# Shaping a nanobody against a Phytophthora ARS-binding protein 1 N-terminal domain

Target sequence: MGRWLTIENKRELIDKSAAEPGMTHSELARWSKRAFRLRKAPARNTVSDILKNASTIKKPEYGEGKRRKPLKERRLP

Starting nanobody (VHH): QVQLQESGGGLVQAGGSLRLSCTVSGRLDPYDTLGWFRQAAGKGREFVAAMTVGYGSTYHTDSVKGRFTISKDSAKNTMYLQMNSLKPEDTAVYYCAHAGYPAGEADDSDYDNWGQGTQVTVSS

Predicted starting complex, target first:
């Protein structure tokens, strides 16, 4: 079974994108597979959604008080 | 909301230099991206350069690397494109653009706010 994006994975993805404005969101998706040892690269839209929520995800309180779950499952059943 | 206005375009001879300015109204956050695009007559809009606001990281497309430099004056909330060694193929309308998040270089759809454009014409 493949790994899910954690809050820390999302924060690292945001930092990577901000540090490398030359990377497309599709390139970041492929980078994420290797960097986070995922079974499959995330969809481009998943990367785009994370980046569009960067200010929220990077807040220190992000994820506090939420039930424990795989981070990708913020939208899971 | 963020508003953008370009200035500094004009007519210049090949080999010359020009500096474009983009005045940004509104709040910029550290993860925001500012970029320059250009559109030559009859062609699609193409990426030129981008920078992240808080990180200050920059990227230039290969055709302008070494000739163009994107920068920002944080005190004035103004972005610049210094264009040196200009060539006739640099002739285009230049647009500044903004995304409220880290945007990819290749896709102008990632940028939500755009200036009206400024014409740069390079004569041979």
């Amino acid at each position: 079974m493949g790994r899910w994006l954690t809050i820390e994975n999302k924060r690292e993805l945001i930092d990577k994108s901000a540090a490398e404005p030359g990377m497309t969101h599709s390139e970041l998706a492929r980078w994420s597979k290797r960097a986070f040892r995922l079974r499959k690269a995330p969809a481009r839209n998943t990367v785009s959604d994370i980046l569009k929520n960067a200010s929220t995800i990077k807040k220190p309180e992000y994820g506090e008080g939420k039930r424990r779950k795989p981070l990708k499952e913020r939208r899971l059943p | 909301q963020v508003q953008l206005q370009e200035s500094g375009g004009g007519l210049v001879q090949a080999g010359g230099s020009l500096r474009l300015s983009c005045t940004v109204s509104g709040r910029l956050d550290p993860y925001d991206t500012l970029g320059w695009f250009r559109q030559a007559a009859g062609k699609g809009r193409e990426f030129v350069a981008a920078m992240t606001v808080g990180y200050g990281s920059t990227y230039h497309t290969d055709s302008v690397k070494g000739r163009f430099t994107i920068s920002k004056d944080s005190a004035k909330n103004t972005m610049y494109l210094q264009m040196n060694s200009l060539k006739p193929e640099d002739t285009a309308v230049y647009y500044c653009a903004h995304a409220g998040y880290p945007a990819g270089e290749a896709d102008d759809s990632d940028y939500d706010n755009w200036g009206q454009g400024t014409q740069v014409t390079v004569s041979s």

The target comes from a Phytophthora protein containing an ARS-binding protein 1 N-terminal domain. The site spans helical residues, including I14, S17, A18, A19, H25, E27, L51 and K52, and the loop from P21 to T24. Numbering is sequential along each chain, not by an antibody scheme.

At the start, the binder's Y31 in CDR1 rests against target I14, A18, A54 and K58. CDR2 covers target A18 through G22, while CDR3 reaches S17, A18, G22, H25, L51 and K52, with a salt bridge to R44.

All structures and binding outcomes here are computed, not measured. Each mutant is compared with the parent sequence, meaning the best design up to that point.

## CDR1, CDR2 and the neighbouring CDR3 contacts

The D29S, T52V mutant is predicted to bind more tightly than the parent sequence. Binder position 29 only grazes target S55 with either residue. Valine at 52 gives up threonine's hydrogen bond to the target A18 backbone but packs against both A18 and P21, while binder S57 moves its hydrogen bond from the A19 backbone to that of A18. A nonpolar side chain plausibly suits this alanine and proline surface, though neither substitution is tested alone. Both are carried forward.

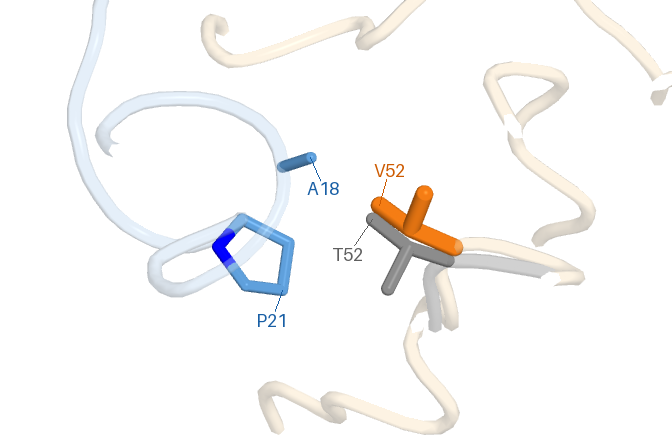
T52V beside target A18 and P21, with the old side chain gray, the new one orange and target residues blue. The close-ups each come from a single predicted structure, whose polar contacts are dashed; the text goes by what most predictions agree on, which may be fewer bonds.

The binder with P102Y is predicted to underperform the parent sequence by a wide margin. The proline nestles against target S17, A18 and L51, and its backbone hydrogen-bonds to H25. With tyrosine, no reliable pose emerges, perhaps because a large, rigid aromatic ring does not fit here. Proline stays.

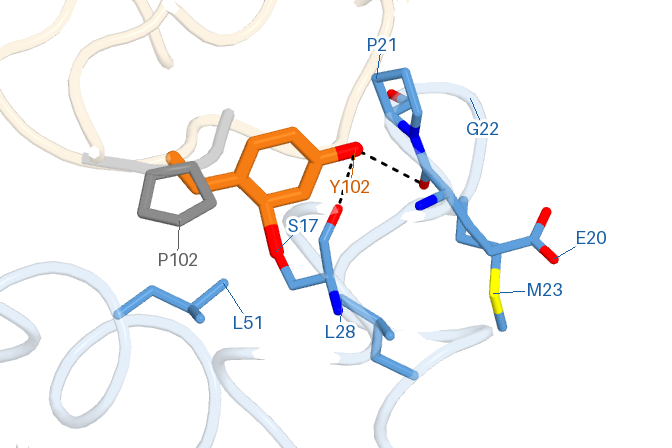
P102Y with target S17, L51 and the stretch from E20 to M23.

V52T with E105Y may render the binder much less potent than the parent sequence, by the prediction. Threonine restores the original hydrogen bonds of binder positions 52 and 57 and loses contact with target P21. The binder's E105 only brushed M23 and T24, whereas Y105 lies against P21 and G22 and bonds backbone to backbone with P21. These added contacts do not explain the drop, and the pair is discarded.

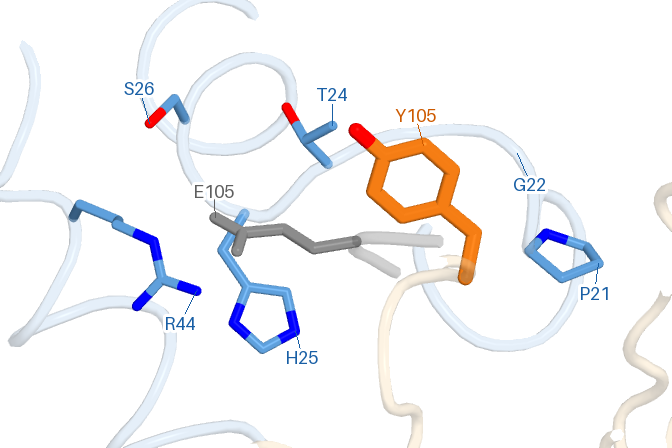
E105Y with target P21, G22, T24, H25, S26 and R44.

The complex with the V52L, Y101L, P102R mutant is modelled as far weaker than that of the parent sequence. It has no dependable pose. The substitutions enlarge the side chain facing target A18 and P21, remove the ring lying on L51 and K52, and put a charge on a largely nonpolar patch. Any of these could be responsible, and none is kept.

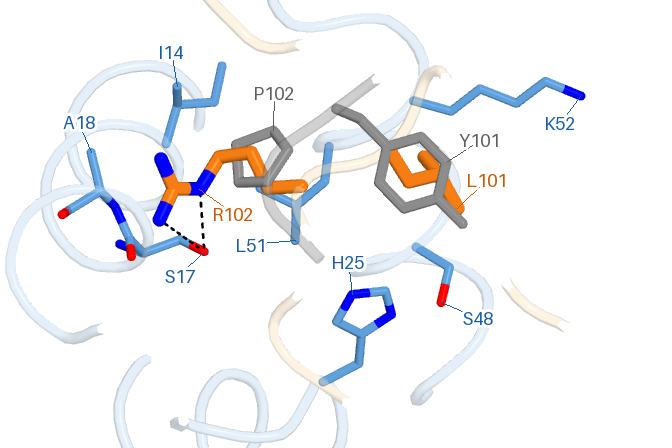
P102R and Y101L among target I14, S17, A18, H25, L51 and K52.

## The target's P21 loop and its flanking helices

The binder with E105R is predicted to outbind the parent sequence. Where glutamate hardly reached the target, arginine forms a salt bridge with E27, lies against G22 and hydrogen-bonds to its backbone. Its own main chain also pairs with that of P21. Replacing a negative charge near E27 with a long, positive side chain is the likely benefit. R105 joins the parent sequence.

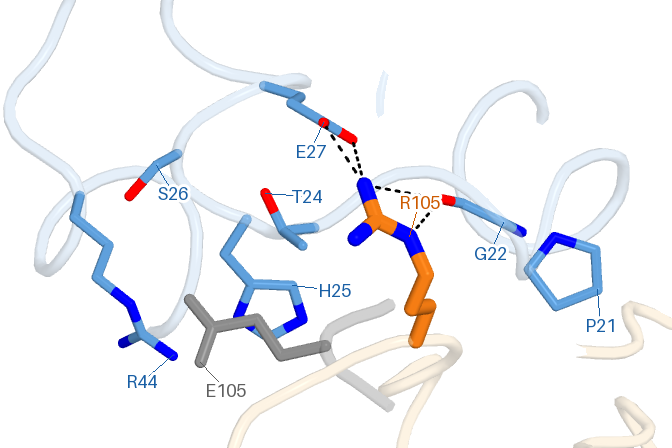
E105R with target P21, G22, T24, H25, E27 and R44.

Y55F with R105T is expected to make the binder less potent than the parent sequence. Without the hydroxyl, binder position 55 loses its hydrogen bond to target D15, and the ring touches A18 but no longer A19. T105 rests on T24 and H25, giving up the E27 salt bridge and the bonds to the loop backbone. The value of arginine in the previous mutant makes its removal the likelier cause. Neither substitution is retained.

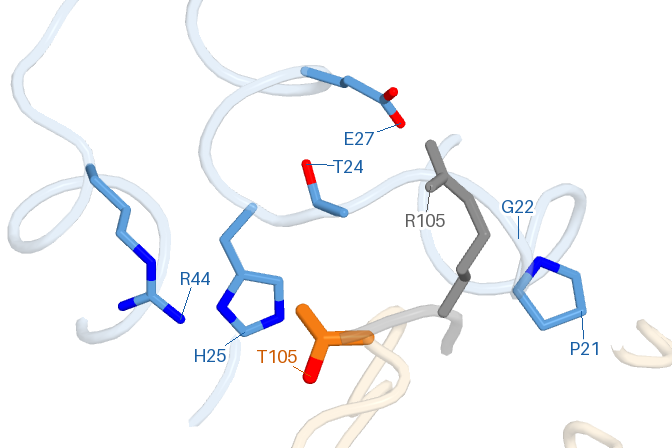
R105T with target P21, G22, T24, H25 and E27.

The S57Y mutant is predicted to bind less tightly than the parent sequence. Tyrosine still packs against target A19 and P21, but the hydrogen bond to the A18 backbone disappears. Serine's hydroxyl sits close to the binder's main chain, and tyrosine's probably projects too far to replace it. Serine stays.

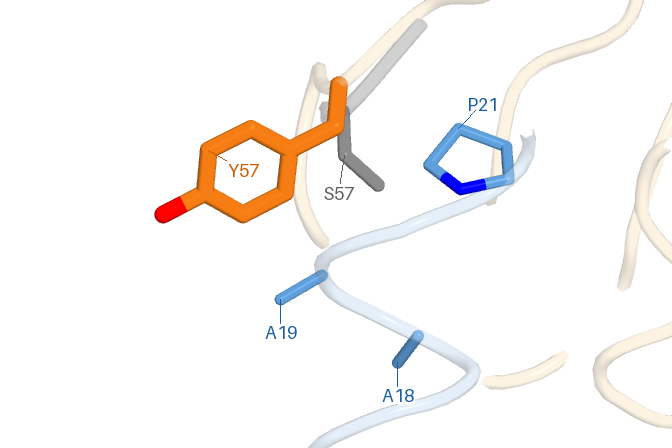
S57Y beside target A18, A19 and P21.

The binder with Y55R and G104T falls far below the parent sequence in predicted binding. R55 keeps the packing on target A18 and A19 but loses the bond to D15, forming no salt bridge despite its charge. T104 presses against M23, T24 and H25, where glycine only skimmed P21, and binder P102 slips off A18. A branched side chain at 104 may displace CDR3, but the two effects cannot be separated. Both are dropped.

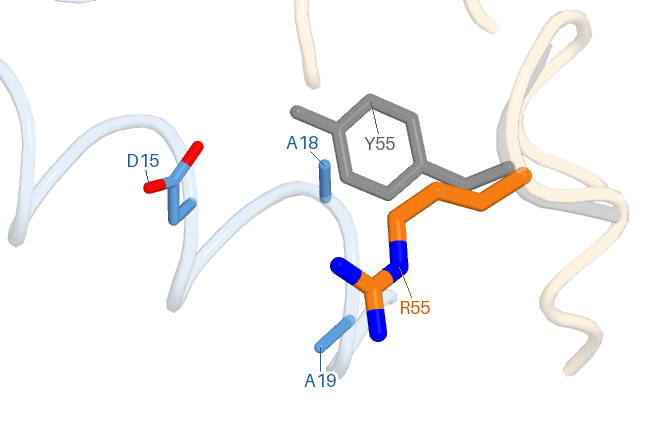
Y55R beside target D15, A18 and A19.

## The CDR3 tip around target H25

Y101D is expected to leave the binder far less potent than the parent sequence. Tyrosine spans target H25, L51 and K52, while aspartate touches only K52, without a salt bridge. Binder P102 leaves A18, and R105 trades its bonds to the P21 and G22 backbone for one to S17. The broad ring appears to help seat the whole loop, so it stays.

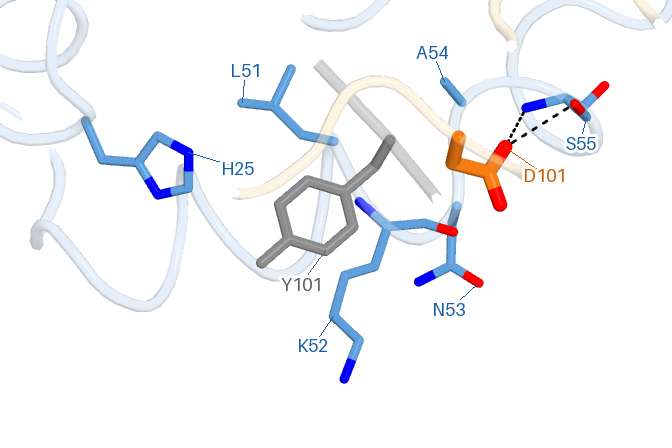
Y101D with target H25 and the stretch from L51 to S55.

The A103M mutant is computed to bind much less tightly than the parent sequence. Alanine just brushes target H25, and methionine makes only glancing contact with P21 and H25. The contacts do not account for so large a loss, and the substitution is set aside.

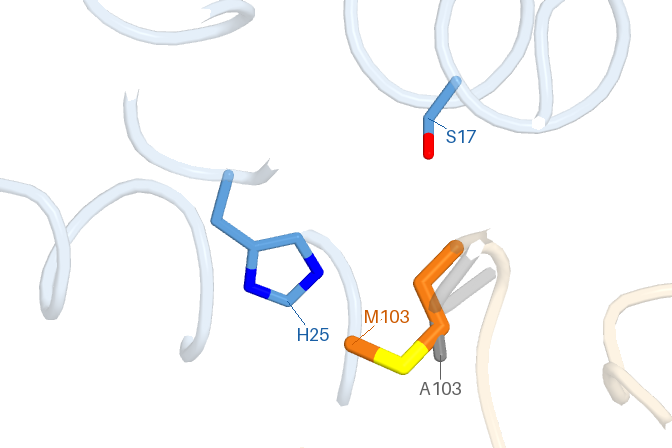
A103M near target S17 and H25.

The binder with P102G is predicted to trail the parent sequence by a long way. The backbone hydrogen bond to target H25 survives, but the packing on S17, A18 and L51 is gone. This suggests the position needs a side chain to fill that space, and glycine may also loosen the loop. Proline is retained.

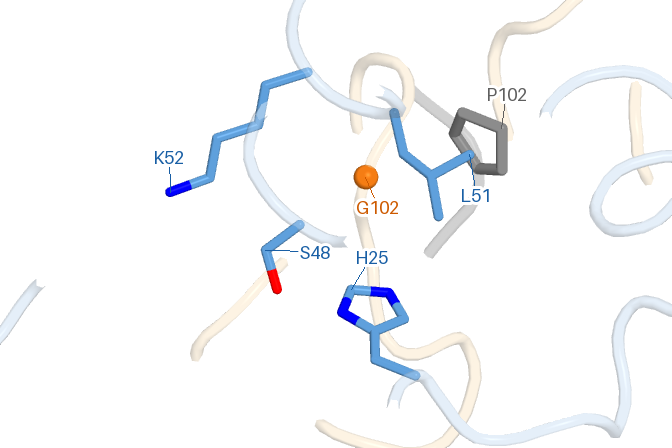
P102G with target H25, S48, L51 and K52, the old binder laid onto the new pose.

A103P may render the binder more potent than the parent sequence, according to the prediction. The proline itself scarcely meets target M23 and H25, but its neighbours rearrange. Binder G104 gains a backbone hydrogen bond to H25, and R105 packs on M23 and moves its main-chain pairing there from P21, while P102 releases L51. Proline restricts backbone rotation, so the gain probably comes from loop shape. P103 is carried forward.

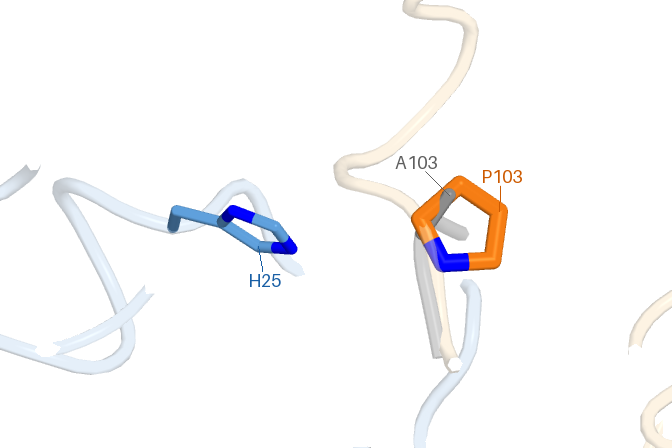
A103P beside target H25.

## Across the binding face

The Y31V, S57D, R105D mutant is predicted to bind far less tightly than the parent sequence. No trustworthy pose is found. It removes the ring covering target I14, A54, S55 and K58, places an acid beside the A18 backbone carbonyl, and sets another near E27. Lost packing and electrostatic repulsion are both plausible, but cannot be told apart. All are rejected.

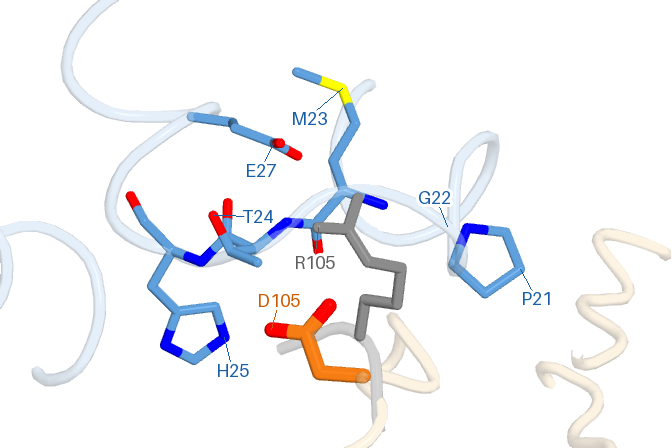
R105D with target P21 to H25 and E27, the mutant laid onto the earlier design's pose.

The binder with P102M roughly matches the parent sequence in predicted binding. Methionine keeps the contacts with target S17, A18 and H25 and extends to I14. Binder S29 gains a hydrogen bond to target S55, and P103 takes over G104's bond to H25, but R105 no longer packs on M23, nor binder Y55 on D15. A flexible nonpolar chain evidently fits, perhaps helped by the proline now at 103. With no clear gain, the parent sequence is unchanged.

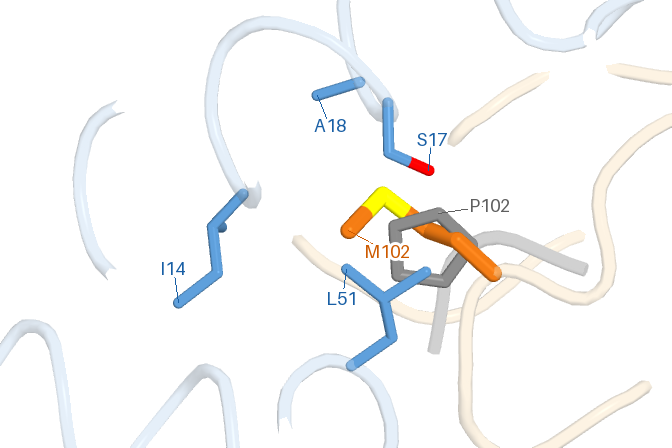
P102M with target I14, S17, A18 and L51.

Y101T is expected to make the binder much less potent than the parent sequence. Threonine still touches target L51 and K52, yet binder R105 loses its E27 salt bridge and its main-chain bond to M23. A new salt bridge from binder D107 to target R44 does not compensate. As with aspartate, a small residue here seems to unsettle the rest of CDR3, and tyrosine stays.

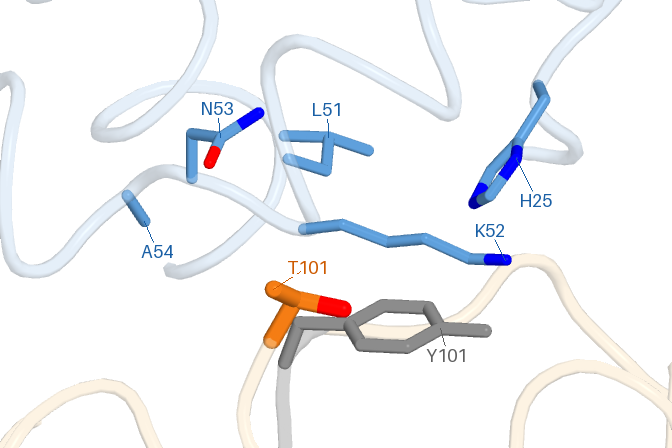
Y101T with target H25 and L51 to A54.

The Y55V, P102M, A106G mutant is predicted to bind more tightly than the parent sequence. Binder V55 touches only target A18, giving up D15 and A19, so the D15 hydrogen bond appears dispensable. M102 again reaches I14, and position 106 has no lasting contact with either residue. Binder Y101 shifts from L51 to H25, P103 bonds to H25 in place of G104, and R105 regains its pairing with P21. Since P102M alone is about neutral, the gain presumably involves V55, G106 or the combination. All three are kept.

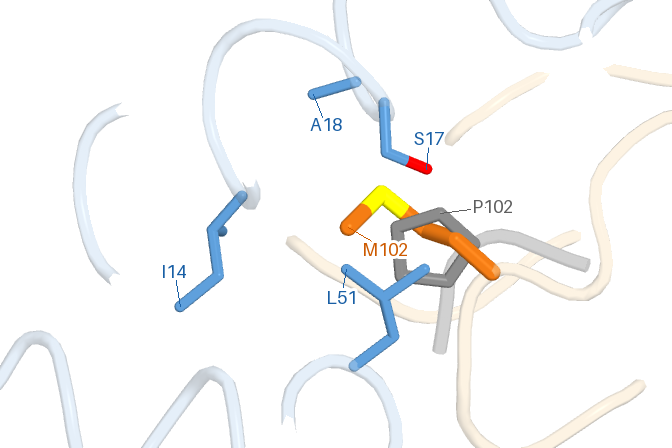
P102M in the triple mutant, with target I14, S17, A18 and L51.

## What the target asks of a binder

The best design overall carries D29S, T52V, Y55V, P102M, A103P, E105R and A106G. It is predicted to bind far better than the starting nanobody, with a confidently modelled interface.

Final sequence: QVQLQESGGGLVQAGGSLRLSCTVSGRLSPYDTLGWFRQAAGKGREFVAAMVVGVGSTYHTDSVKGRFTISKDSAKNTMYLQMNSLKPEDTAVYYCAHAGYMPGRGDDSDYDNWGQGTQVTVSS

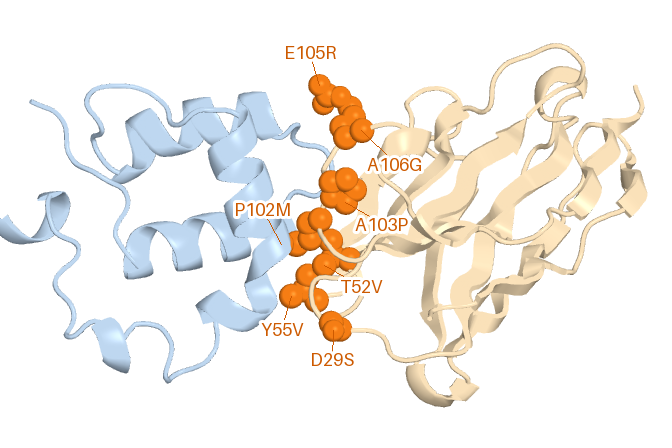
The whole final complex, target pale blue and binder pale orange, with side chains that differ from the start shown as orange spheres.

The predictions favor nonpolar cover for target I14, A18 and P21, combined with hydrogen bonds to exposed backbone. In CDR2, the best design uses valines at 52 and 55, neither tested alone, and a small hydroxyl at 57 to reach the A18 backbone. Binder Y31 and Y59 flank these contacts, although their individual importance is untested.

In CDR3, the predictions favor tyrosine at 101 against target H25 and K52, proline or methionine at 102 against S17 and A18, and proline at 103 to shape the loop near H25. The clearest polar preference is arginine at 105, which pairs with target E27 and grips the backbone from P21 to M23.

They disfavor small polar residues at binder position 101, glycine or tyrosine at 102, methionine at 103 and tyrosine at 57. Acids at 105 and a larger residue at 104 also look unpromising, though the evidence at 104 comes only from a double mutant.